# Designing a minibinder for RimM

The target is the bacterial ribosome maturation factor RimM.

Target sequence: MSKDETISIGRITGPHGIKGEVRLLPYGPLDDAFDWSGISLKTKKGDTPCNITGVRAHKDGYLITIAGYADRNAAEGLTGTELNVKRAALPPLEENEFYTFELVGAQVVTDDGRSLGSVTGIIVTGSNDVLEVNGPNGETLIPMIEQTILKIDIANRLITVFLMEGLETGKKG

Starting binder: MDDDFKTIRVKELGGPYPFPPLGPGLEEQLEQARARFAAATDEAEREMLTGLIIAYEKVLERRRAAQ

The two are predicted to dock like this:
Amino acid sequence: MSKDETISIGRITGPHGIKGEVRLLPYGPLDDAFDWSGISLKTKKGDTPCNITGVRAHKDGYLITIAGYADRNAAEGLTGTELNVKRAALPPLEENEFYTFELVGAQVVTDDGRSLGSVTGIIVTGSNDVLEVNGPNGETLIPMIEQTILKIDIANRLITVFLMEGLETGKKG
Amino acid sequence: MDDDFKTIRVKELGGPYPFPPLGPGLEEQLEQARARFAAATDEAEREMLTGLIIAYEKVLERRRAAQ
Repeated sequence: MSKDETISIGRITGPHGIKGEVRLLPYGPLDDAFDWSGISLKTKKGDTPCNITGVRAHKDGYLITIAGYADRNAAEGLTGTELNVKRAALPPLEENEFYTFELVGAQVVTDDGRSLGSVTGIIVTGSNDVLEVNGPNGETLIPMIEQTILKIDIANRLITVFLMEGLETGKKG
Repeated sequence: MDDDFKTIRVKELGGPYPFPPLGPGLEEQLEQARARFAAATDEAEREMLTGLIIAYEKVLERRRAAQ
């Protein structure tokens, strides 16, 4: 896996107030331990590292302050700008834990070699999470437990699964 | 089947990920999952089916909202 890979975490939707805060709409919830020190602004010339000097929760997102963008005109100029983080700046995950971006787009095959398609999302349920797979025969929702997820090969973007009876879409037992 | 399924956890990061197109059969799969849940006696199986049922409901709700 590339340490230079960048991940878009959200987009600035506009200025907030007159003190240089901007509204950030995250693409997914960020946990309380998220490290804001590895952030870049996605500009026309590529990713520009930035220094996030303040973060606070606000409605469904965050209010952030970025060094060098404190006046109103600078803050207004950031509207629409995406924030990226480098993979190398992300905290280590636990052994059986993955980021959504590592899984979305991976090819999914059954243990007997049949292709189910590719991962289009992960559904967070509060119980076990569920892998959403889309392919030519429709959607398959696969519980994310070790009995059904046999192997996750991030480098080859391949997930091998075992389908319990009654879990396949479009097939009746 | 174990009394305690080990889970694979996901932290949401990255996006946006577009909603997939509406697929056939999700309502039928939800009904089957609910029936299987009602008949299940194993705690680990019921917990797995709870997650699966919630996932079906969220996908169906998301798709209705996108119409």

Every structure and binding outcome here is computed rather than measured, so treat each as an informed guess.

## The binder's loops and helices

Problem: Are the binder substitutions G14A, Q29E and E47K a good or bad idea for binding?

Solution: A bad idea; predicted binding drops. Originally, loop residue Gly14 grazes RimM's Ile7, Ser8 and Tyr27, Gln29 in the first helix meets RimM's Thr169, and Glu47 in the second hydrogen-bonds through its backbone to RimM's Ser127. The variant cannot be placed reliably, so the cause is unclear. The starting binder remains the reference, the design each trial builds on.

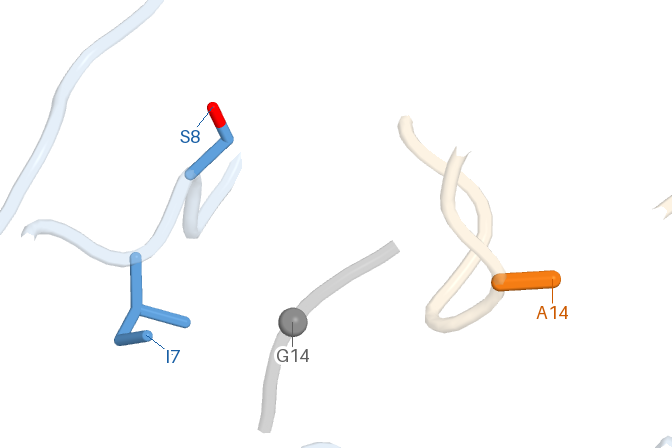
G14A overlaid on the earlier pose, with the old residue gray, the new one orange, and RimM's Ile7 and Ser8 blue. The close-ups each come from a single predicted structure, whose polar contacts are dashed; the text goes by what most predictions agree on, which may be fewer bonds.

Problem: Would F5W be a gain or a loss for binding?

Solution: A predicted gain, and the new reference. In the binder's N-terminal loop, Phe5 rests against RimM's Ile145 and Gln147. Tryptophan keeps both and reaches RimM's Met164, probably burying more nonpolar surface. Elsewhere, the binder's Gly15 gains a backbone hydrogen bond with RimM's Ser8, and its Pro20 meets RimM's Asn134.

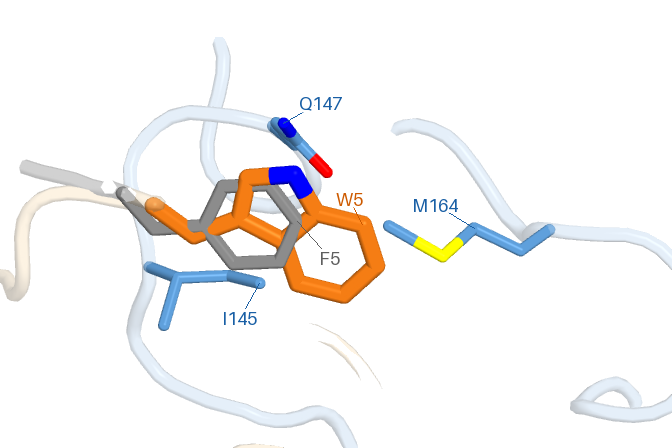
F5W beside RimM's Ile145, Gln147 and Met164.

Problem: Please excuse the basic question, but what do M48Q and Y56F do to affinity?

Solution: They sharply reduce predicted affinity, leaving no dependable pose. In the reference's second helix, Met48 nestles against RimM's Pro143, Ile145 and Met164, and Tyr56 against RimM's Leu141. Polar glutamine may suit that greasy patch poorly, though losing the tyrosine hydroxyl could also matter.

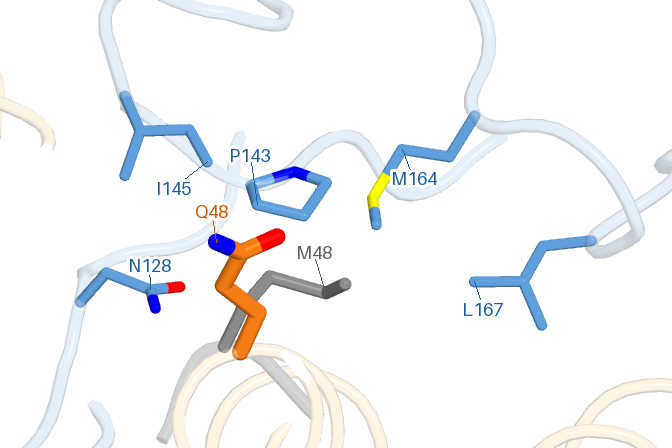
M48Q near RimM's Pro143, Ile145 and Met164.

Problem: I8V with R62Y: good idea or bad?

Solution: Bad; modelled binding plunges and the pose becomes uncertain. The binder's loop residue Ile8 had fitted among RimM's Phe98, Met144, Ile145 and Ile149, while its helical Arg62 paired with RimM's Glu132. Valine is smaller and tyrosine uncharged, and either could be responsible.

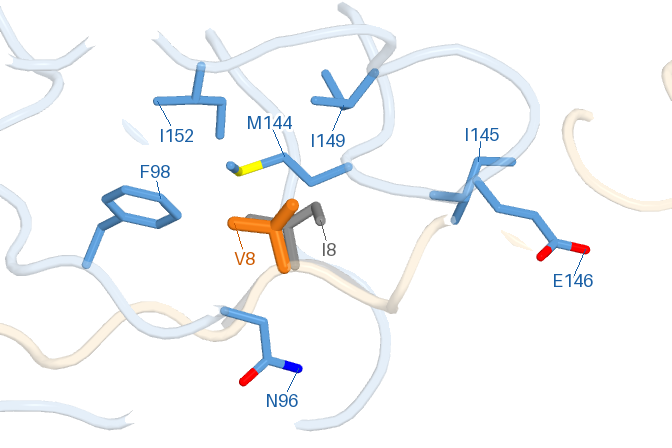
I8V among RimM's Phe98, Met144, Ile145 and Ile149.

## The binder's strand and its surroundings

Problem: Would E12Q, G23D and Q29R be a gain or a loss?

Solution: A computed gain, and all three join the reference. Just past the strand, binder residue 12 trades RimM's Pro29 for Val124. Loop residue Asp23 hydrogen-bonds to the backbone of RimM's Glu139, where glycine had no lasting contact, and the binder's Arg29 adds a hydrogen bond to RimM's Thr169. The new polar contacts may help, but the credit cannot be divided.

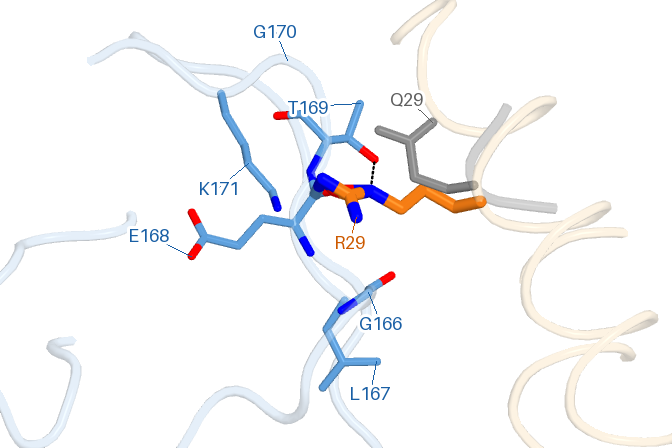
Q29R beside RimM's Glu168 and Thr169.

Problem: What does K11A do to affinity?

Solution: It reduces predicted affinity. Alanine preserves the strand's backbone hydrogen bonds to RimM's Phe98 and Thr100, but gives up lysine's salt bridge to RimM's Asp31 and its contact with Glu97. A long, positive side chain appears to suit this acidic neighborhood.

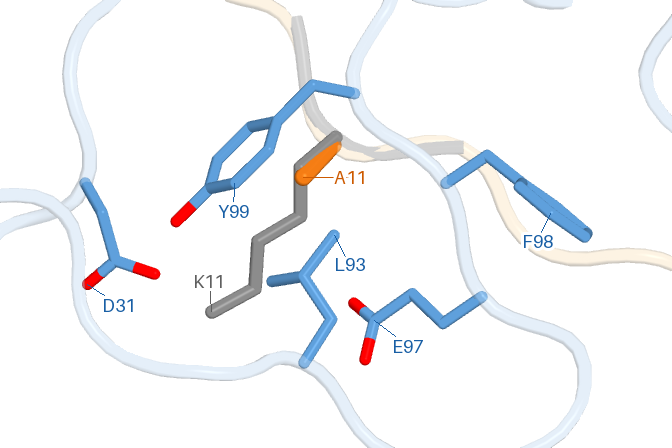
K11A near RimM's Asp31, Glu97 and Tyr99.

Problem: How about K6M with K11P, good idea or bad?

Solution: Bad; expected binding falls steeply. Both binder positions disengage, including the backbone bond from Lys6 to RimM's Glu146 and everything Lys11 held. Proline lacks the amide hydrogen used in strand pairing, a plausible cause that is not tested alone.

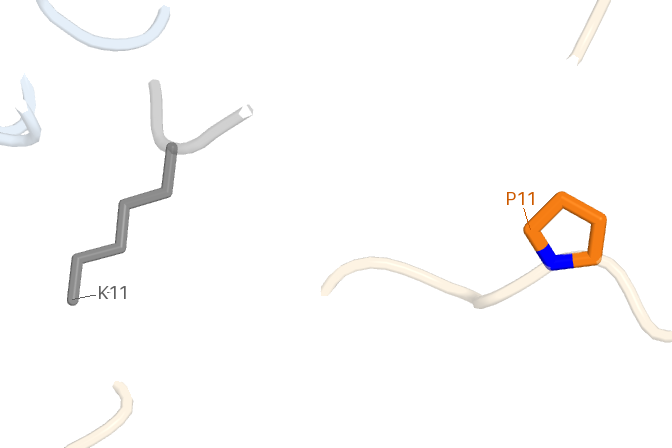
K11P with the old binder overlaid on the new pose and no RimM residue near enough to draw.

Problem: Would Q12R with R29A be a gain or a loss?

Solution: A large predicted loss, with no trustworthy pose. The binder's Gln12 had touched RimM's Val124, and its Arg29 had bonded to RimM's Thr169. Arginine may crowd the first site, and alanine's side chain cannot hydrogen-bond at the second.

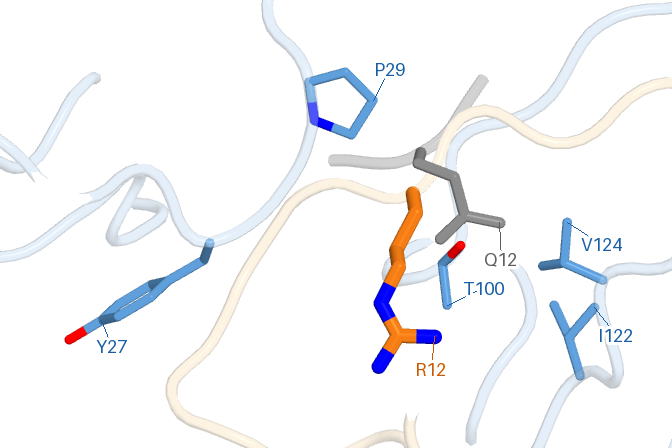
Q12R near RimM's Pro29, Thr100 and Val124.

Problem: What do R9K, K11G and P21D do to affinity?

Solution: They lower computed affinity, and the binder shifts. Its residue 9 swaps backbone bonds with RimM's Asn96 and Phe98 for a salt bridge to Glu94, while its Gly11 now pairs with RimM's Met144 and Glu146. Binder residue 21 stops grazing RimM's Glu139, and the binder's Trp5 loses its packing. The new contacts apparently cannot replace the original strand pairing.

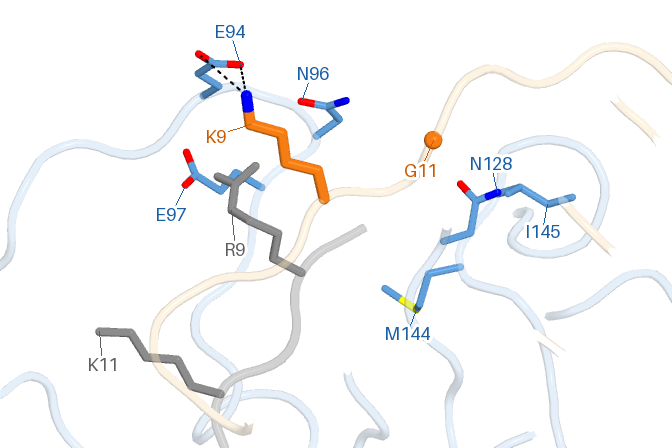
K11G and R9K near RimM's Glu94, Glu97 and Met144, with the old binder overlaid on the new pose.

Problem: Is Q12I a good or bad idea?

Solution: Bad; predicted binding drops. Isoleucine touches RimM's Val124 just as glutamine does, so local contacts do not explain the result. Farther along, the binder's Pro18 leaves RimM's Thr120.

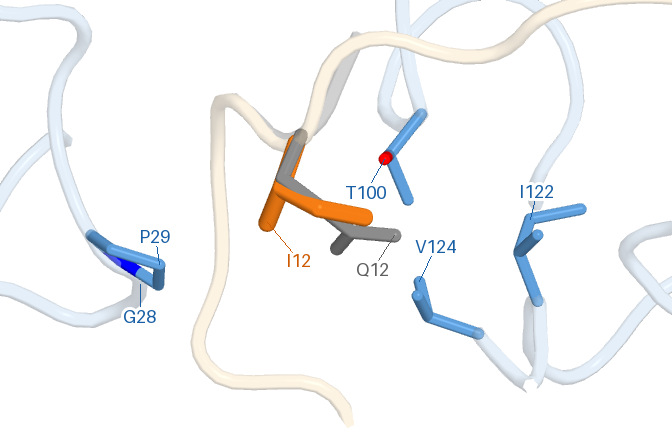
Q12I beside RimM's Pro29, Thr100 and Val124.

## The loops flanking the strand, and the helical face

Problem: Would T7H with R36M be a gain or a loss?

Solution: A modelled gain, and both enter the reference. The binder's Thr7 only skimmed the target, whereas His7 settles against RimM's Asn128 and Ile145. In the first helix, Met36 replaces arginine's hydrogen bond to the backbone of RimM's Glu165 with nonpolar contact at Leu167. Better packing at either site could explain the gain, despite the binder's Gln12 leaving RimM's Val124.

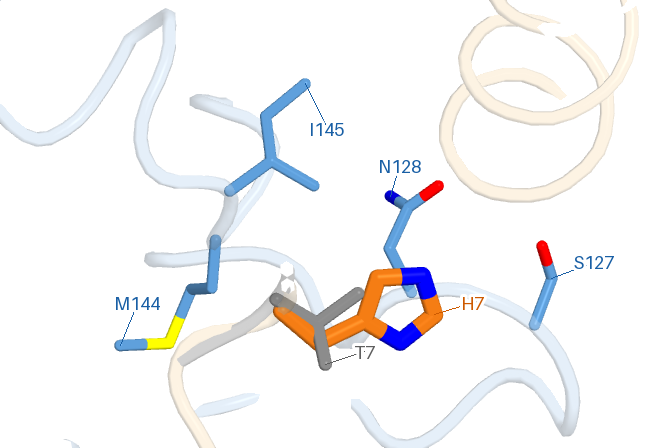
T7H beside RimM's Asn128 and Ile145.

Problem: What do Y17T, P20L and A55S do to affinity?

Solution: They greatly reduce expected affinity, and the binder's placement becomes unreliable. In the reference, loop residue Tyr17 lies against RimM's Thr100, Phe101 and Val104, Pro20 against RimM's Thr120 and Asn134, and helical Ala55 against RimM's Ile123 and Val130. A lost ring, a looser loop or a hydroxyl on nonpolar surface could each contribute.

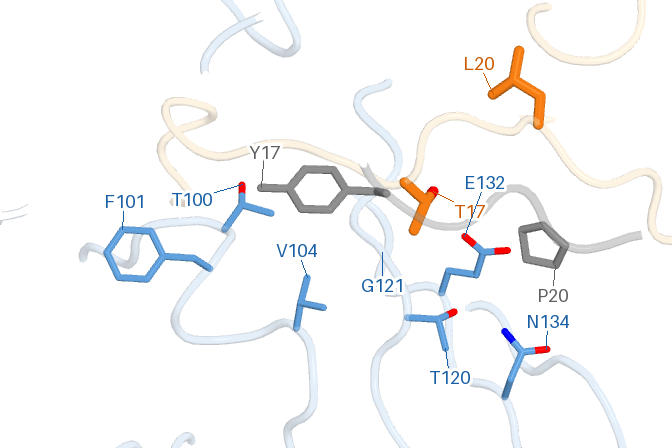
Y17T and P20L near RimM's Phe101, Val104, Thr120 and Asn134.

Problem: H7Q: good idea or bad?

Solution: Neither, really. Predicted binding holds steady, and the reference keeps His7. Glutamine retains contact with RimM's Asn128 but not Ile145, while the binder's Gln12 regains RimM's Val124. The ring seems dispensable.

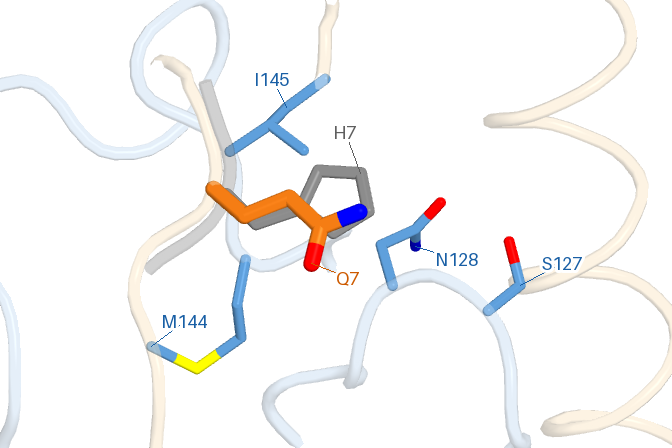
H7Q beside RimM's Asn128 and Ile145.

Problem: Would K11A, Q12K and Y17F be a gain or a loss?

Solution: A large computed loss, with the binder docking differently. Its residue 11 loses the strand pairing and salt bridge, residue 12 its hydrogen bond to RimM's Thr100, and residue 17 moves from RimM's Phe101 to Gln147. K11A alone preserved the pairing in an earlier reference, so the other substitutions probably contribute.

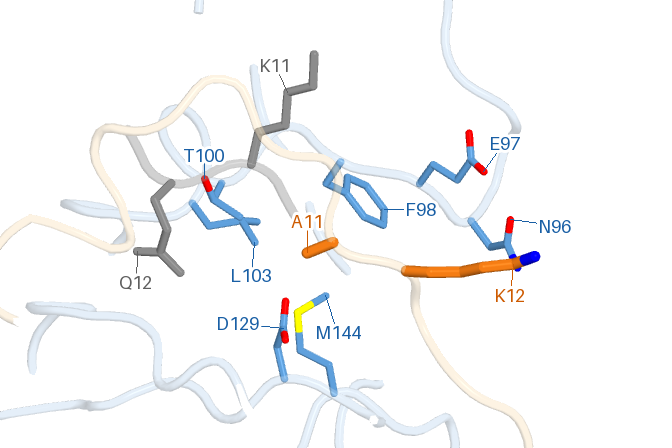
K11A and Q12K near RimM's Asn96, Asp129 and Met144, with the old binder overlaid on the new pose.

Problem: What do W5F, K6R and I8T do to affinity?

Solution: They reduce it in the prediction. The binder's residue 5 lets go of RimM's Ile145, Gln147 and Met164, its Arg6 loses the backbone bond to RimM's Glu146, and its Thr8 no longer reaches RimM's Ile149. Smaller side chains at 5 and 8 may loosen the whole loop.

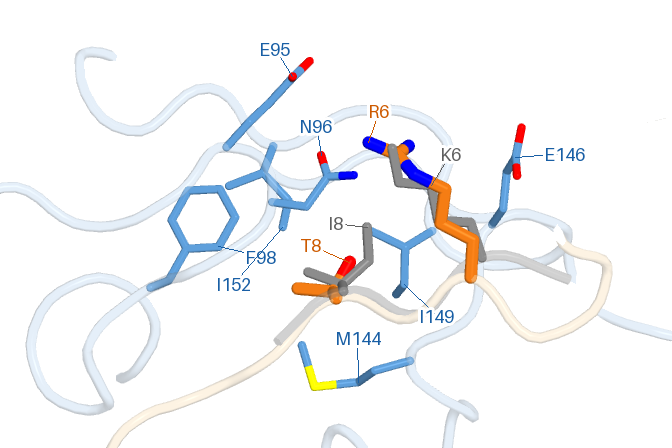
I8T and K6R near RimM's Phe98, Glu146 and Ile149.

## The proline-rich loop and second helix

Problem: Are K6Q and P16W a good or bad idea?

Solution: Bad; predicted binding drops sharply. The binder's Gln6 keeps lysine's contacts with RimM's Glu146. Where proline simply touched RimM's Tyr27, tryptophan adds a backbone bond and spreads onto Gly28 and Pro29. However, the binder's Gly15 loses its bond with RimM's Ser8, and hydrogen bonds to RimM's Thr100 rearrange. That disturbance may outweigh the added contact.

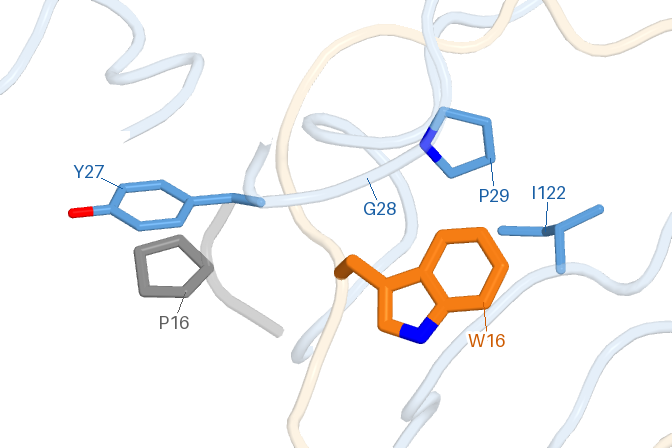
P16W beside RimM's Tyr27, Gly28 and Pro29, with the old binder overlaid on the new pose.

Problem: Would Y56Q be a gain or a loss?

Solution: A modelled loss. Glutamine still touches RimM's Leu141, but probably covers it less well than an aromatic ring. The binder's Gln12 and Tyr17 also lose hydrogen bonds, although its Arg29 gains a salt bridge to RimM's Glu139.

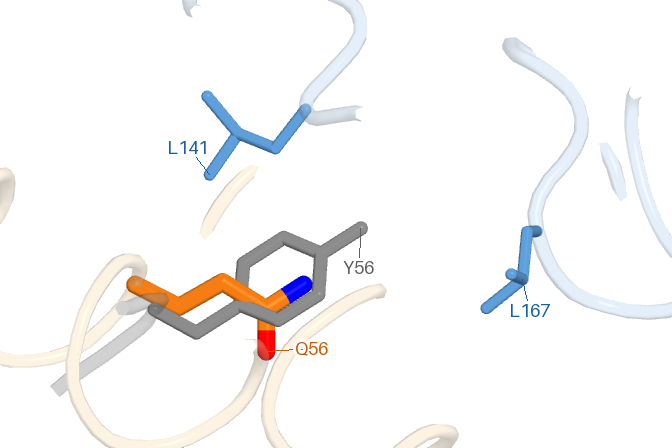
Y56Q beside RimM's Leu141 and Leu167.

Problem: What do Y17L, E47L and G51S do to affinity?

Solution: They cut predicted affinity severely. The binder's Leu17 keeps only RimM's Val104 among tyrosine's partners, and its Leu47 loses the backbone bond to RimM's Ser127. Its Ser51, replacing a glycine that hardly made contact, meets RimM's Thr125 and hydrogen-bonds to Asn128, apparently too little to compensate.

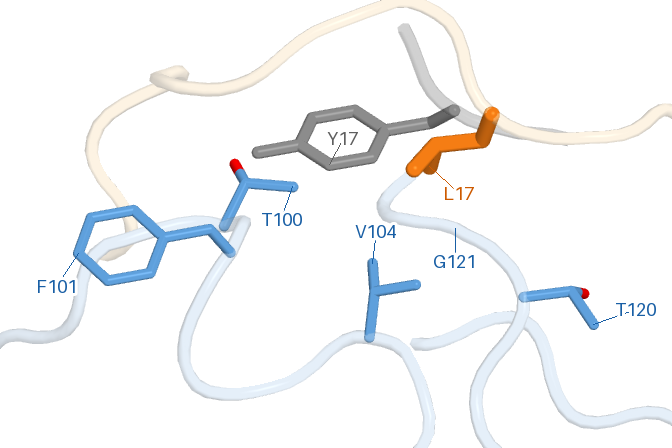
Y17L near RimM's Thr100, Phe101 and Val104.

## The whole interface

The best design carries F5W, T7H, E12Q, G23D, Q29R and R36M. It is predicted to bind far better than the start, with a confidently modelled interface.

Final sequence: MDDDWKHIRVKQLGGPYPFPPLDPGLEERLEQARAMFAAATDEAEREMLTGLIIAYEKVLERRRAAQ

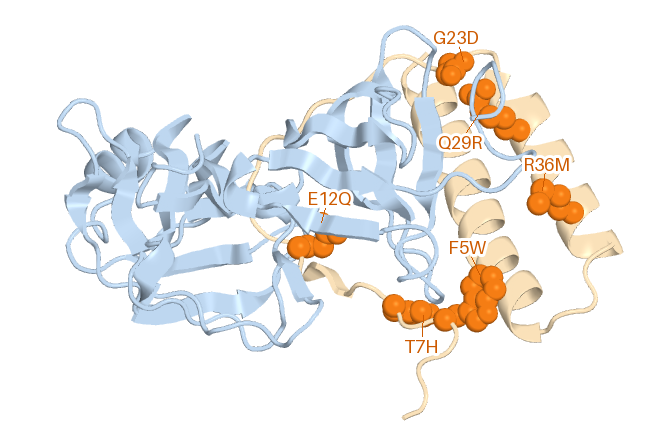
The final complex, with RimM pale blue, the binder pale orange, and side chains that differ from the start as orange spheres.

The predictions favor a binder whose residues 9 to 11 pair backbone to backbone with RimM's Asn96, Phe98 and Thr100, with lysine at 11 reaching RimM's Asp31. Before that strand, they favor bulky nonpolar side chains: tryptophan at 5 and probably isoleucine at 8. Position 7 accepts histidine or glutamine. After the strand, glutamine beats isoleucine at 12, and tyrosine at 17 offers both packing and a hydrogen bond, though it is only ever replaced alongside other substitutions.

On the helices, the favored design covers RimM's Ile123, Leu141, Pro143 and Leu167 with largely nonpolar side chains at binder positions 36, 48, 52, 55 and 56. Of these, only the preference for tyrosine over glutamine at 56 is isolated.

The predictions argue against trimming the binder's Lys11 and, less directly, against proline or glycine in the strand, polar groups on the greasy patches, and a bulky residue at 16. Extra contact at one position seems to help little when the surrounding interface is disturbed.